# Side-chain swaps in a minibinder against an OsmC family protein

The surface covered by the binder lay mainly along two helical stretches of the target, an OsmC family protein from Lactobacillales. One stretch, with its adjoining loop, was largely polar, while the other mixed basic side chains with exposed hydrocarbon. The binder had 67 residues and met this surface with its second and third helices.

Target sequence: MELIEDENGLELVHRNGNWVIKKEVGFSPVQTMVASVAACSTYVYQSVLENSNIAYQLHGVEFDYETASEGTVHPVTKINIQFKVTIDEGARERATRGLKLIAKHCPVIQSLADSVVVEEILVFS

Starting binder sequence: DNDFLKHMSRKQQIEWKQRKIIVTIKLITDLIEHGKNQGKGTPLQKSLIKDLIQMIIEDTEEIIELL

Structure prediction before any mutation:
Amino acid sequence: MELIEDENGLELVHRNGNWVIKKEVGFSPVQTMVASVAACSTYVYQSVLENSNIAYQLHGVEFDYETASEGTVHPVTKINIQFKVTIDEGARERATRGLKLIAKHCPVIQSLADSVVVEEILVFS
Amino acid sequence: DNDFLKHMSRKQQIEWKQRKIIVTIKLITDLIEHGKNQGKGTPLQKSLIKDLIQMIIEDTEEIIELL
């Protein structure tokens, strides 16, 4: 993997198009890290639903994060993830319980400091 | 989460946790059926079932603390 520097900032090199890792121009380093948590969580959660025979349609994944207000560095303290799904009413409790299976099966979450809280919810449509 | 629990009696908290155990057992059943329909269980399915068992243990231990 390679980073190059140009007029856009740092770019992560990829044959299908580089990623600009600079706030405002592309995504910041923190935003990229948070997005990787959301994406990994989504893939793990889809696996949980599929292995649980829960039919679903994923419409989108919305997420944000919080940082420490004190100190000079302001590290990420919380990541909030919302899965926008259509799931039959009879399966919704099992789908919600299944959210608890994400963290132990997500390598990106397992790589975070223990102080970082990752929270997942479902939004049903 | 803390606000929800603050408004529940001891009996209501026990019943809430019992409901979570029941839902968790239903998930285990679904995972087992999925593995049977695929011909054999996968490492992922086995790991998911073990995690669900641990969640039942934790919920049961919390119920014990409320008794």

None of these binders was made or assayed; their structures and binding effects alike are predictions. Each design was built from the best design so far and compared with it, and only swaps that improved on it were carried forward.

## Thr24Asn

Thr24, on the binder's second helix, made a hydrogen bond to the target's Arg97. Here the swap to asparagine lowered predicted binding. The complex could not be modelled reliably, so any explanation is tentative, but the neutral amide may have been poorly placed to preserve that bond.

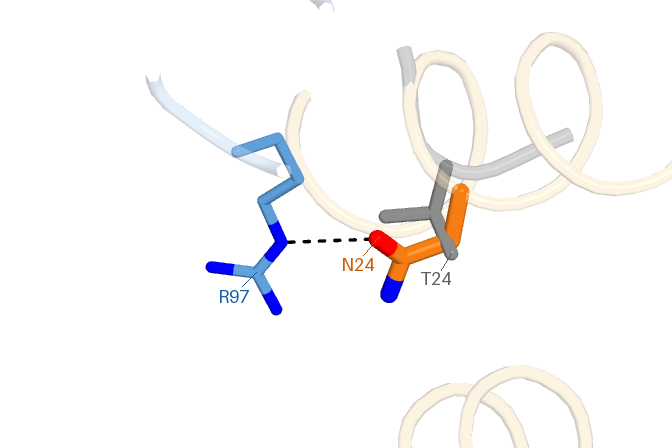
Thr24Asn beside the target's Arg97, with the old side chain in gray, the new one in orange and the target residue in blue. Throughout, dashed lines are the polar contacts of just the one model drawn; the discussion ignores those that don't recur across predictions.

## Leu27Arg and Asp30Asn

The binder's Leu27 rested against the target's Arg97, while its Asp30 touched Ser52 and formed a salt bridge with Arg94. With Leu27Arg and Asp30Asn together, the binder was predicted to end up binding far worse. No dependable arrangement of the two chains emerged. Adding a positive charge and removing a negative one beside two target arginines probably caused repulsion, although the swaps' effects could not be separated.

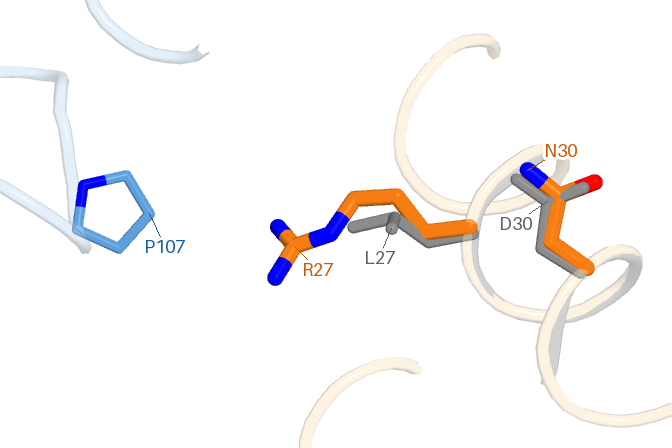
Leu27Arg and Asp30Asn with the target's Pro107, the old binder superimposed on the new pose.

## Val23Leu and Leu52Val

Two changes were made to the binder: Val23Leu, at a residue lying against the target's Glu93, Arg94 and Arg97, and Leu52Val, at a third-helix residue touching the target's Leu101. The predicted outcome was a steep decline. The binder's placement became uncertain. Leucine may have been too bulky for the space valine occupied, but this pair alone could not establish that.

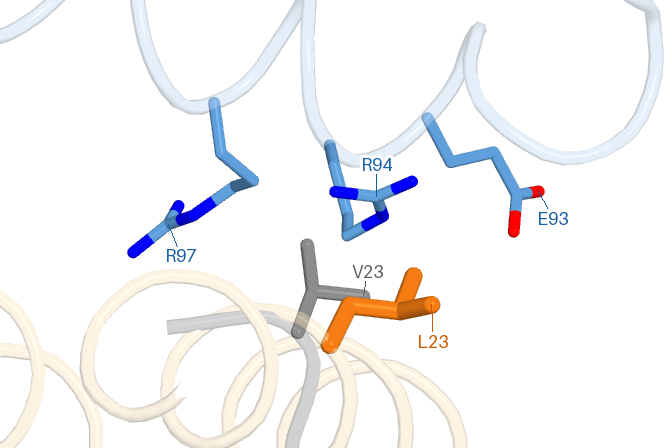
Val23Leu among the target's Glu93, Arg94 and Arg97.

## Asp51Arg

On the binder's third helix, Asp51 lay against the target's Leu101 and Lys104 and hydrogen-bonded to His105. The Asp51Arg form was predicted to grip the target much less tightly. Its contacts could not be assigned with confidence, though a long, positive side chain would plausibly be unwelcome next to Lys104.

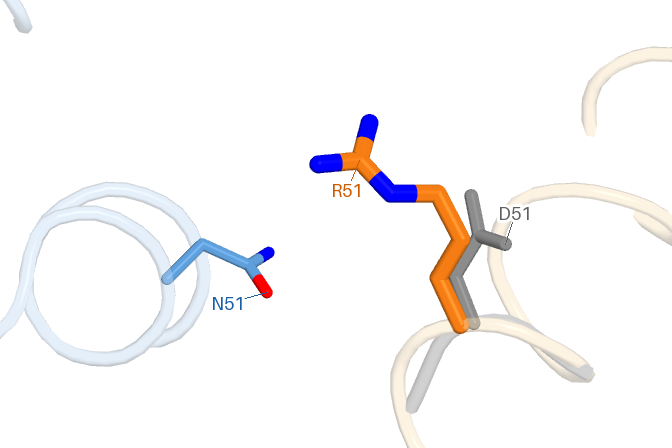
Asp51Arg with the target's Asn51, the old binder superimposed on the new pose.

## Lys20Gln and Leu31Lys

The binder's Lys20 leaned on the target's Arg97, bringing like charges together, and its Leu31 touched the target's Asn51. Here Lys20Gln and Leu31Lys jointly reduced predicted binding. The model gave no trustworthy geometry. Any relief of repulsion at position 20 may have been outweighed by the cost of partly burying a charge at position 31.

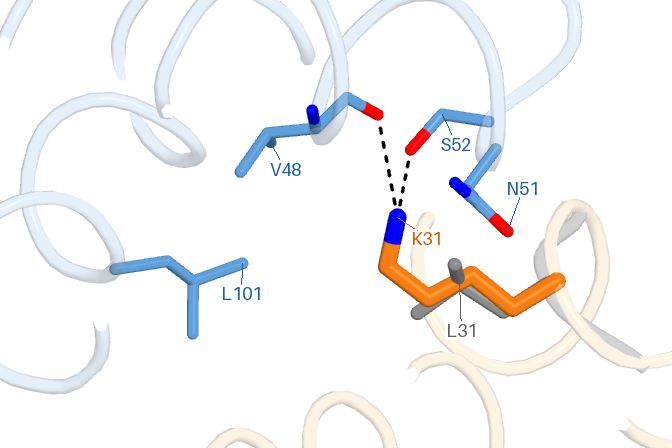
Leu31Lys with the target's Val48, Asn51, Ser52 and Leu101.

## Lys20Ser

Lys20Ser replaced the same lysine beside the target's Arg97 with a small, neutral residue. The binder ended up, by prediction, binding about as well as before. Serine only grazed Arg97, suggesting that the benefit of removing a charge was offset by lost packing.

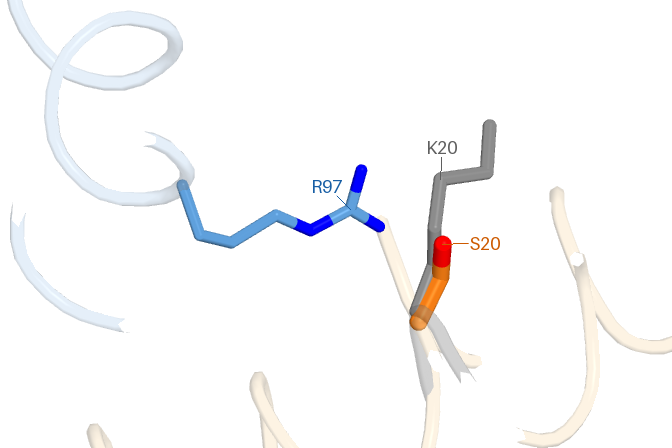
Lys20Ser beside the target's Arg97.

## Leu52Gly

The swap Leu52Gly removed a binder side chain that had rested on the target's Leu101. The computed outcome was essentially no change. Glycine scarcely reached Leu101, but the binder's Met55 now lay against it and may have compensated. This tolerance cast suspicion on Val23Leu in the earlier pair, although valine at position 52 was never examined alone.

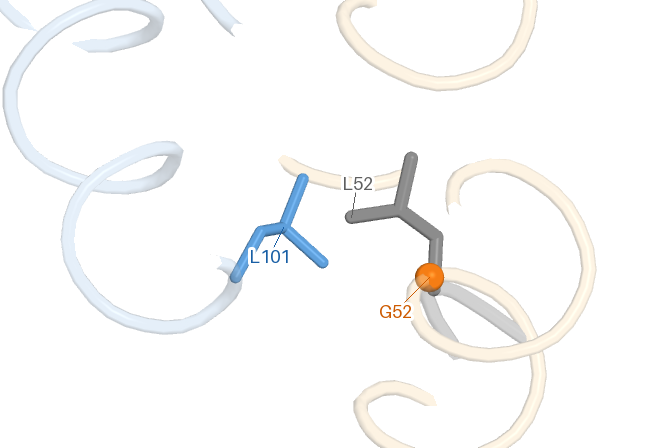
Leu52Gly beside the target's Leu101.

## Lys20Met

Lys20Met exchanged the lysine lying against the target's Arg97 for an uncharged side chain of similar length. This form of the binder was predicted to grip the target more tightly. Methionine kept the contact with Arg97. The comparison with serine suggested that the gain required both losing the positive charge and retaining enough side chain to pack. Met20 was carried forward.

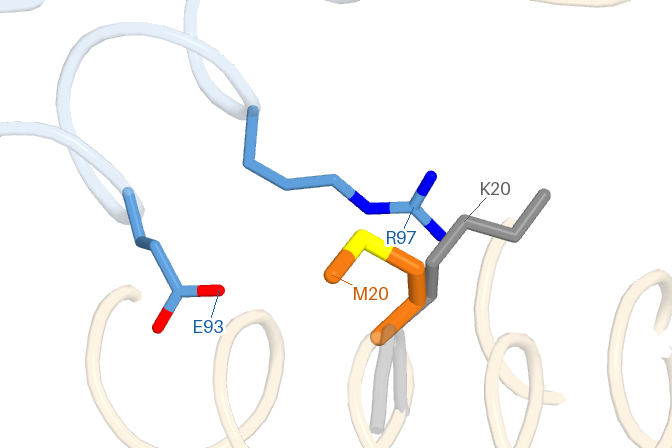
Lys20Met with the target's Glu93 and Arg97.

## Thr24Asp and Asp51Ser

In the best design so far, the binder's Thr24 and Asp51 made hydrogen bonds to the target's Arg97 and His105, respectively. Here Thr24Asp and Asp51Ser together raised predicted binding, and both were kept.

Asp24 settled against Arg97 and formed a salt bridge, which the similarly shaped but neutral asparagine could not have supplied. Ser51 made only glancing contact with the target's Leu101, Lys104 and His105, while the binder's Ser47 took up a hydrogen bond to His105. The binder's Arg19 also gained contact with the target's Glu93, as did its Gln45 with the target's Asn51. The salt bridge was a plausible source of the improvement, but neither swap was examined separately.

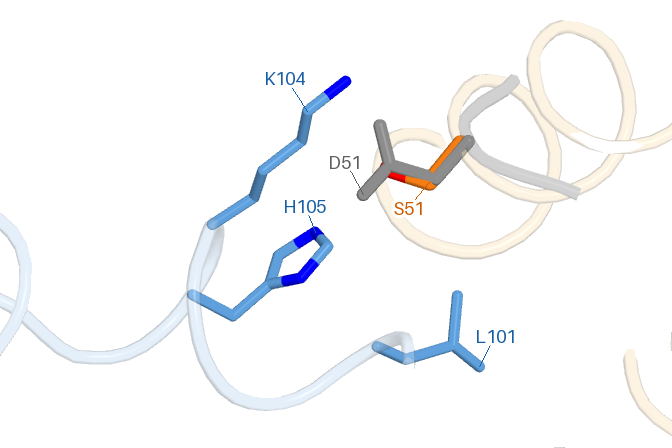
Asp51Ser with the target's Leu101, Lys104 and His105.

## Asp59Tyr

The binder's Asp59 formed another salt bridge with the target's Arg97, reaching it from the third helix. With tyrosine in its place, the binder was expected to bind about as well as before. Tyr59 hardly met Arg97. The lost bridge may have mattered little because Asp24 already offered that arginine a countercharge.

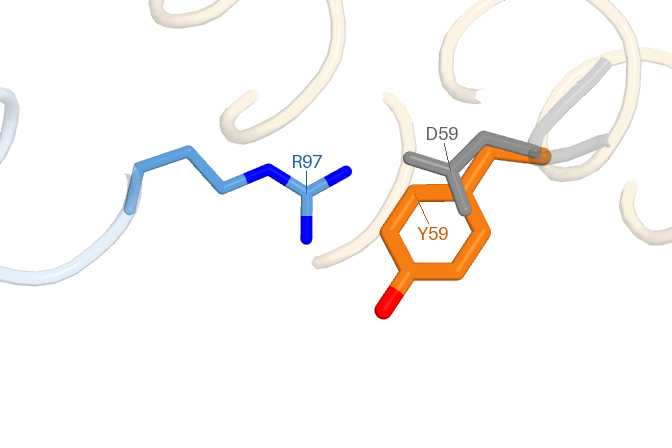
Asp59Tyr beside the target's Arg97.

## Leu27Val and Glu33Lys

Two swaps were made on the binder's second helix: Leu27Val, where leucine lay across the target's Arg94 and Arg97, and Glu33Lys, where glutamate had no lasting target contact. The result for predicted binding was a large decline.

Val27 still reached Arg94 but no longer Arg97, and the binder's Gln45 lost its packing against the target's Asn51. Lys33 found no steady partner. The shorter valine probably left a gap, though making the binder more positive near a basic surface could also have contributed.

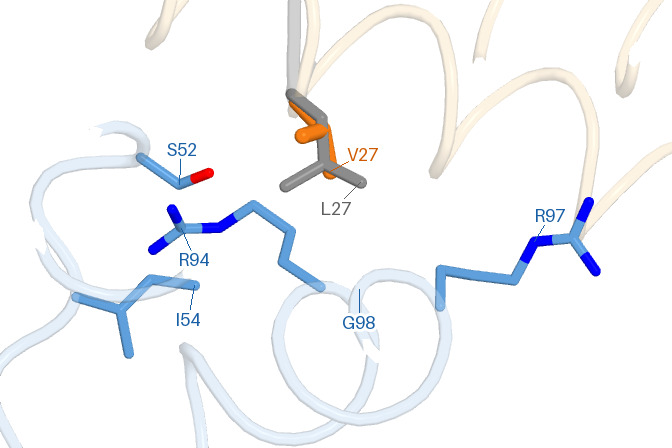
Leu27Val with the target's Ser52, Ile54, Arg94, Arg97 and Gly98.

## Met20Trp and Asp59Pro

The binder's Met20 now touched the target's Glu93 and Arg97, and its Asp59 was paired with Arg97. The form carrying Met20Trp and Asp59Pro was modelled as gripping far less tightly.

Trp20 retained only the Arg97 contact, Pro59 had no steady contact, and the binder's Arg19 stopped packing against Glu93. Since tyrosine had been tolerated at position 59, the missing salt bridge was an unlikely explanation by itself. Proline, which lacks the backbone NH used in helical hydrogen bonds, may have distorted the helix, or tryptophan may have crowded its neighbours.

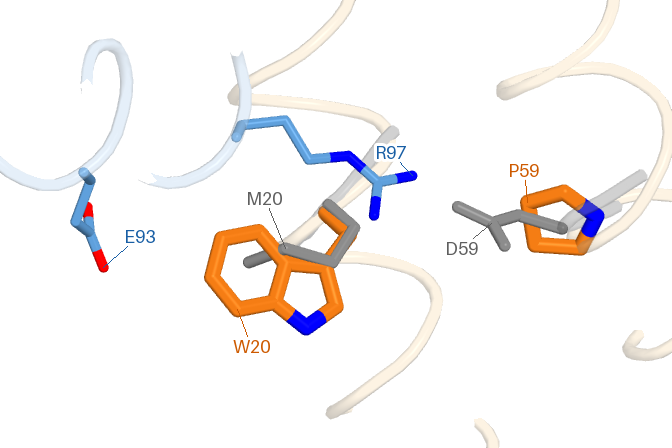
Met20Trp and Asp59Pro with the target's Glu93 and Arg97.

## Leu31Ile

The binder's Leu31 sat against the target's Asn51. Here the swap to its isomer, isoleucine, increased predicted binding, and Ile31 was carried forward.

The Asn51 contact remained. The binder's Asp30 gained a backbone hydrogen bond to the target's Asn53, while its Leu48 lost contact with the target's Val48. Moving the side-chain branch closer to the backbone may have let the helix sit more favorably against the target's loop.

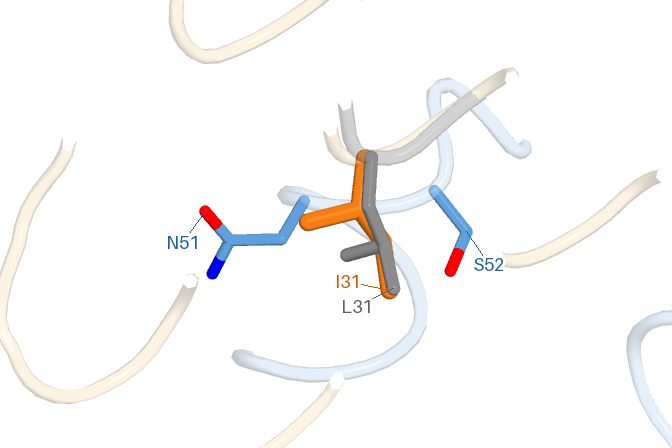
Leu31Ile with the target's Asn51 and Ser52.

## Lys26Glu

Lys26Glu reversed the charge of a binder residue that only brushed the target's Arg94. The binder ended up with about the same predicted affinity. Glu26 was just as marginal to Arg94, and Ile31 lost its contact with the target's Asn51. A complementary charge apparently offered little without a close pairing.

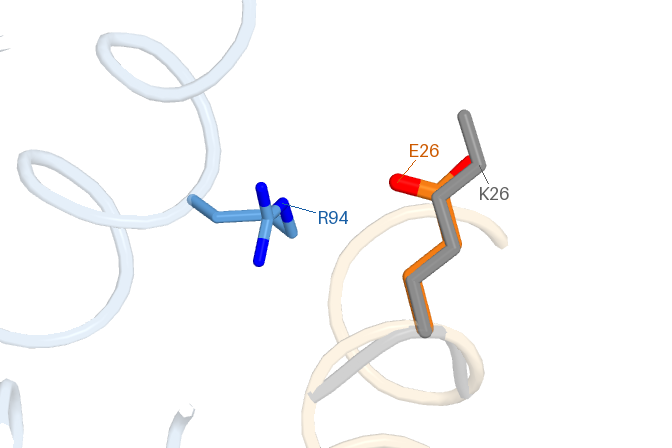
Lys26Glu beside the target's Arg94.

## Gly35Ala

The swap Gly35Ala was made at a second-helix position with no persistent target contact. The outcome for computed binding was no appreciable change. Alanine did not engage the target either, and its generally greater preference for helices brought no evident advantage.

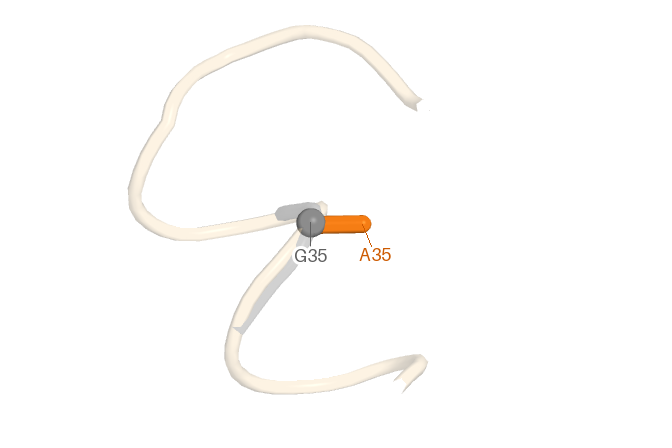
Gly35Ala, with no target residue near enough to be drawn.

## Asp30Met

The binder's Asp30 touched the target's Ser52, bonded through the backbone to Asn53 and formed a salt bridge with Arg94. The Asp30Met form was predicted to hold the target about as tightly. Methionine kept the Ser52 and Asn53 interactions, but the bridge disappeared, as did Ile31's contact with the target's Asn51. The contacts did not explain why these losses cost so little.

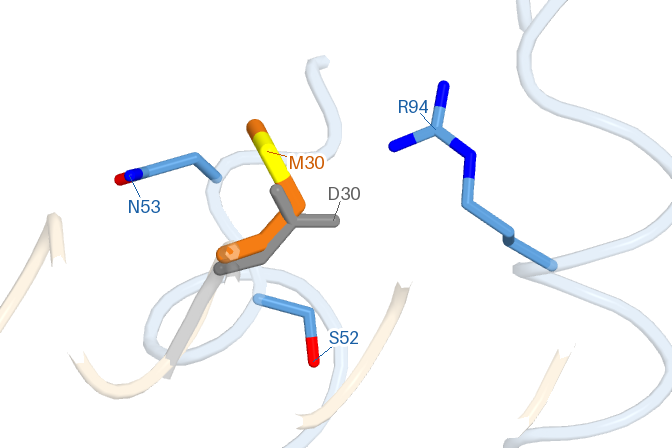
Asp30Met with the target's Ser52, Asn53 and Arg94.

## Ser47His

Ser47, on the binder's third helix, was hydrogen-bonded to the target's His105. Here the swap to histidine weakened predicted binding. His47 made little contact with His105, and the binder's Leu44 no longer rested on it. The binder's Ser51 picked up a hydrogen bond to His105 and its Met55 reached the target's Leu101, but these apparently did not compensate. The larger ring probably disturbed a fit that serine allowed.

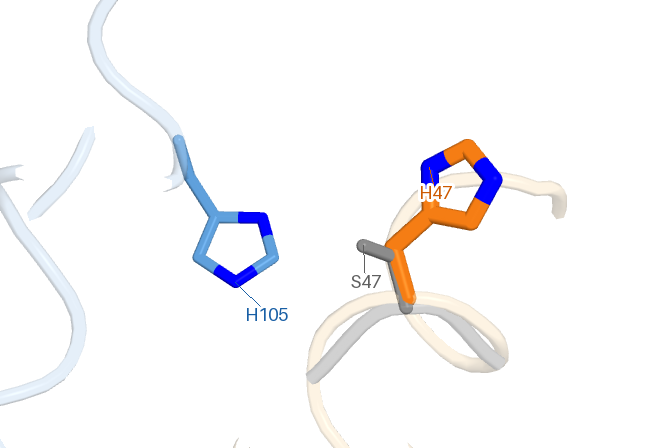
Ser47His beside the target's His105.

## Lys20Met, Thr24Asp, Leu31Ile and Asp51Ser together

The best design overall combined these four swaps. Its predicted binding was far better than that of the starting design, and its interface was modelled with confidence.

Final binder sequence: DNDFLKHMSRKQQIEWKQRMIIVDIKLITDIIEHGKNQGKGTPLQKSLIKSLIQMIIEDTEEIIELL

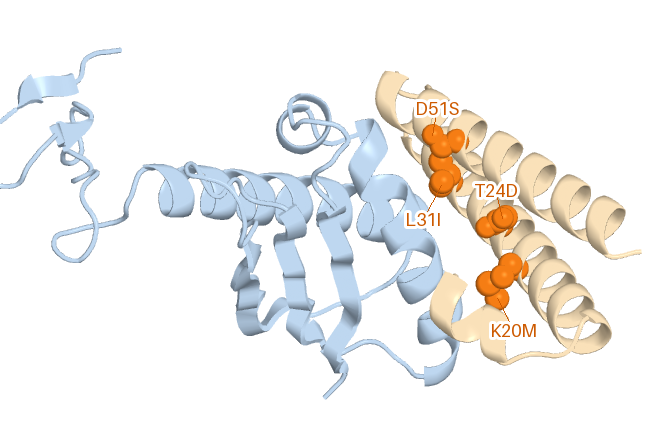
The whole final complex, with the target in pale blue, the binder in pale orange and the side chains that differ from the start as orange spheres.

## What this target wants from a binder

The predictions favored surrounding the target's Arg97 with hydrophobic and acidic side chains. The binder's Met20, Val23, Leu27 and Met55 packed against it, while Asp24 and the replaceable Asp59 supplied countercharges. Position 20 did best with a long, flexible, uncharged residue. Val23 and Leu27 also covered the target's Arg94 and seemed worth preserving, although each was changed only as part of a pair. Nearby, the binder's Arg19 formed a salt bridge with the target's Glu93.

At the target's Asn51 and Asn53, the favored arrangement used isoleucine at binder position 31, with hydrogen bonds from His34, Gln45 and the backbone at position 30. Around the target's Leu101 and His105, it used packing from the binder's Leu44 and Leu48, a small hydrogen-bonding residue at position 47 and serine at position 51. Binder positions 26, 30, 35, 52 and 59 each tolerated a single swap without predicted benefit.

The predictions argued against arginine at binder position 51, asparagine at 24 and histidine at 47. Less decisively, because the swaps came in pairs, they also discouraged positive charge at 27 or 31, a shorter side chain at 27, extra bulk at 20 or 23, and proline within the third helix.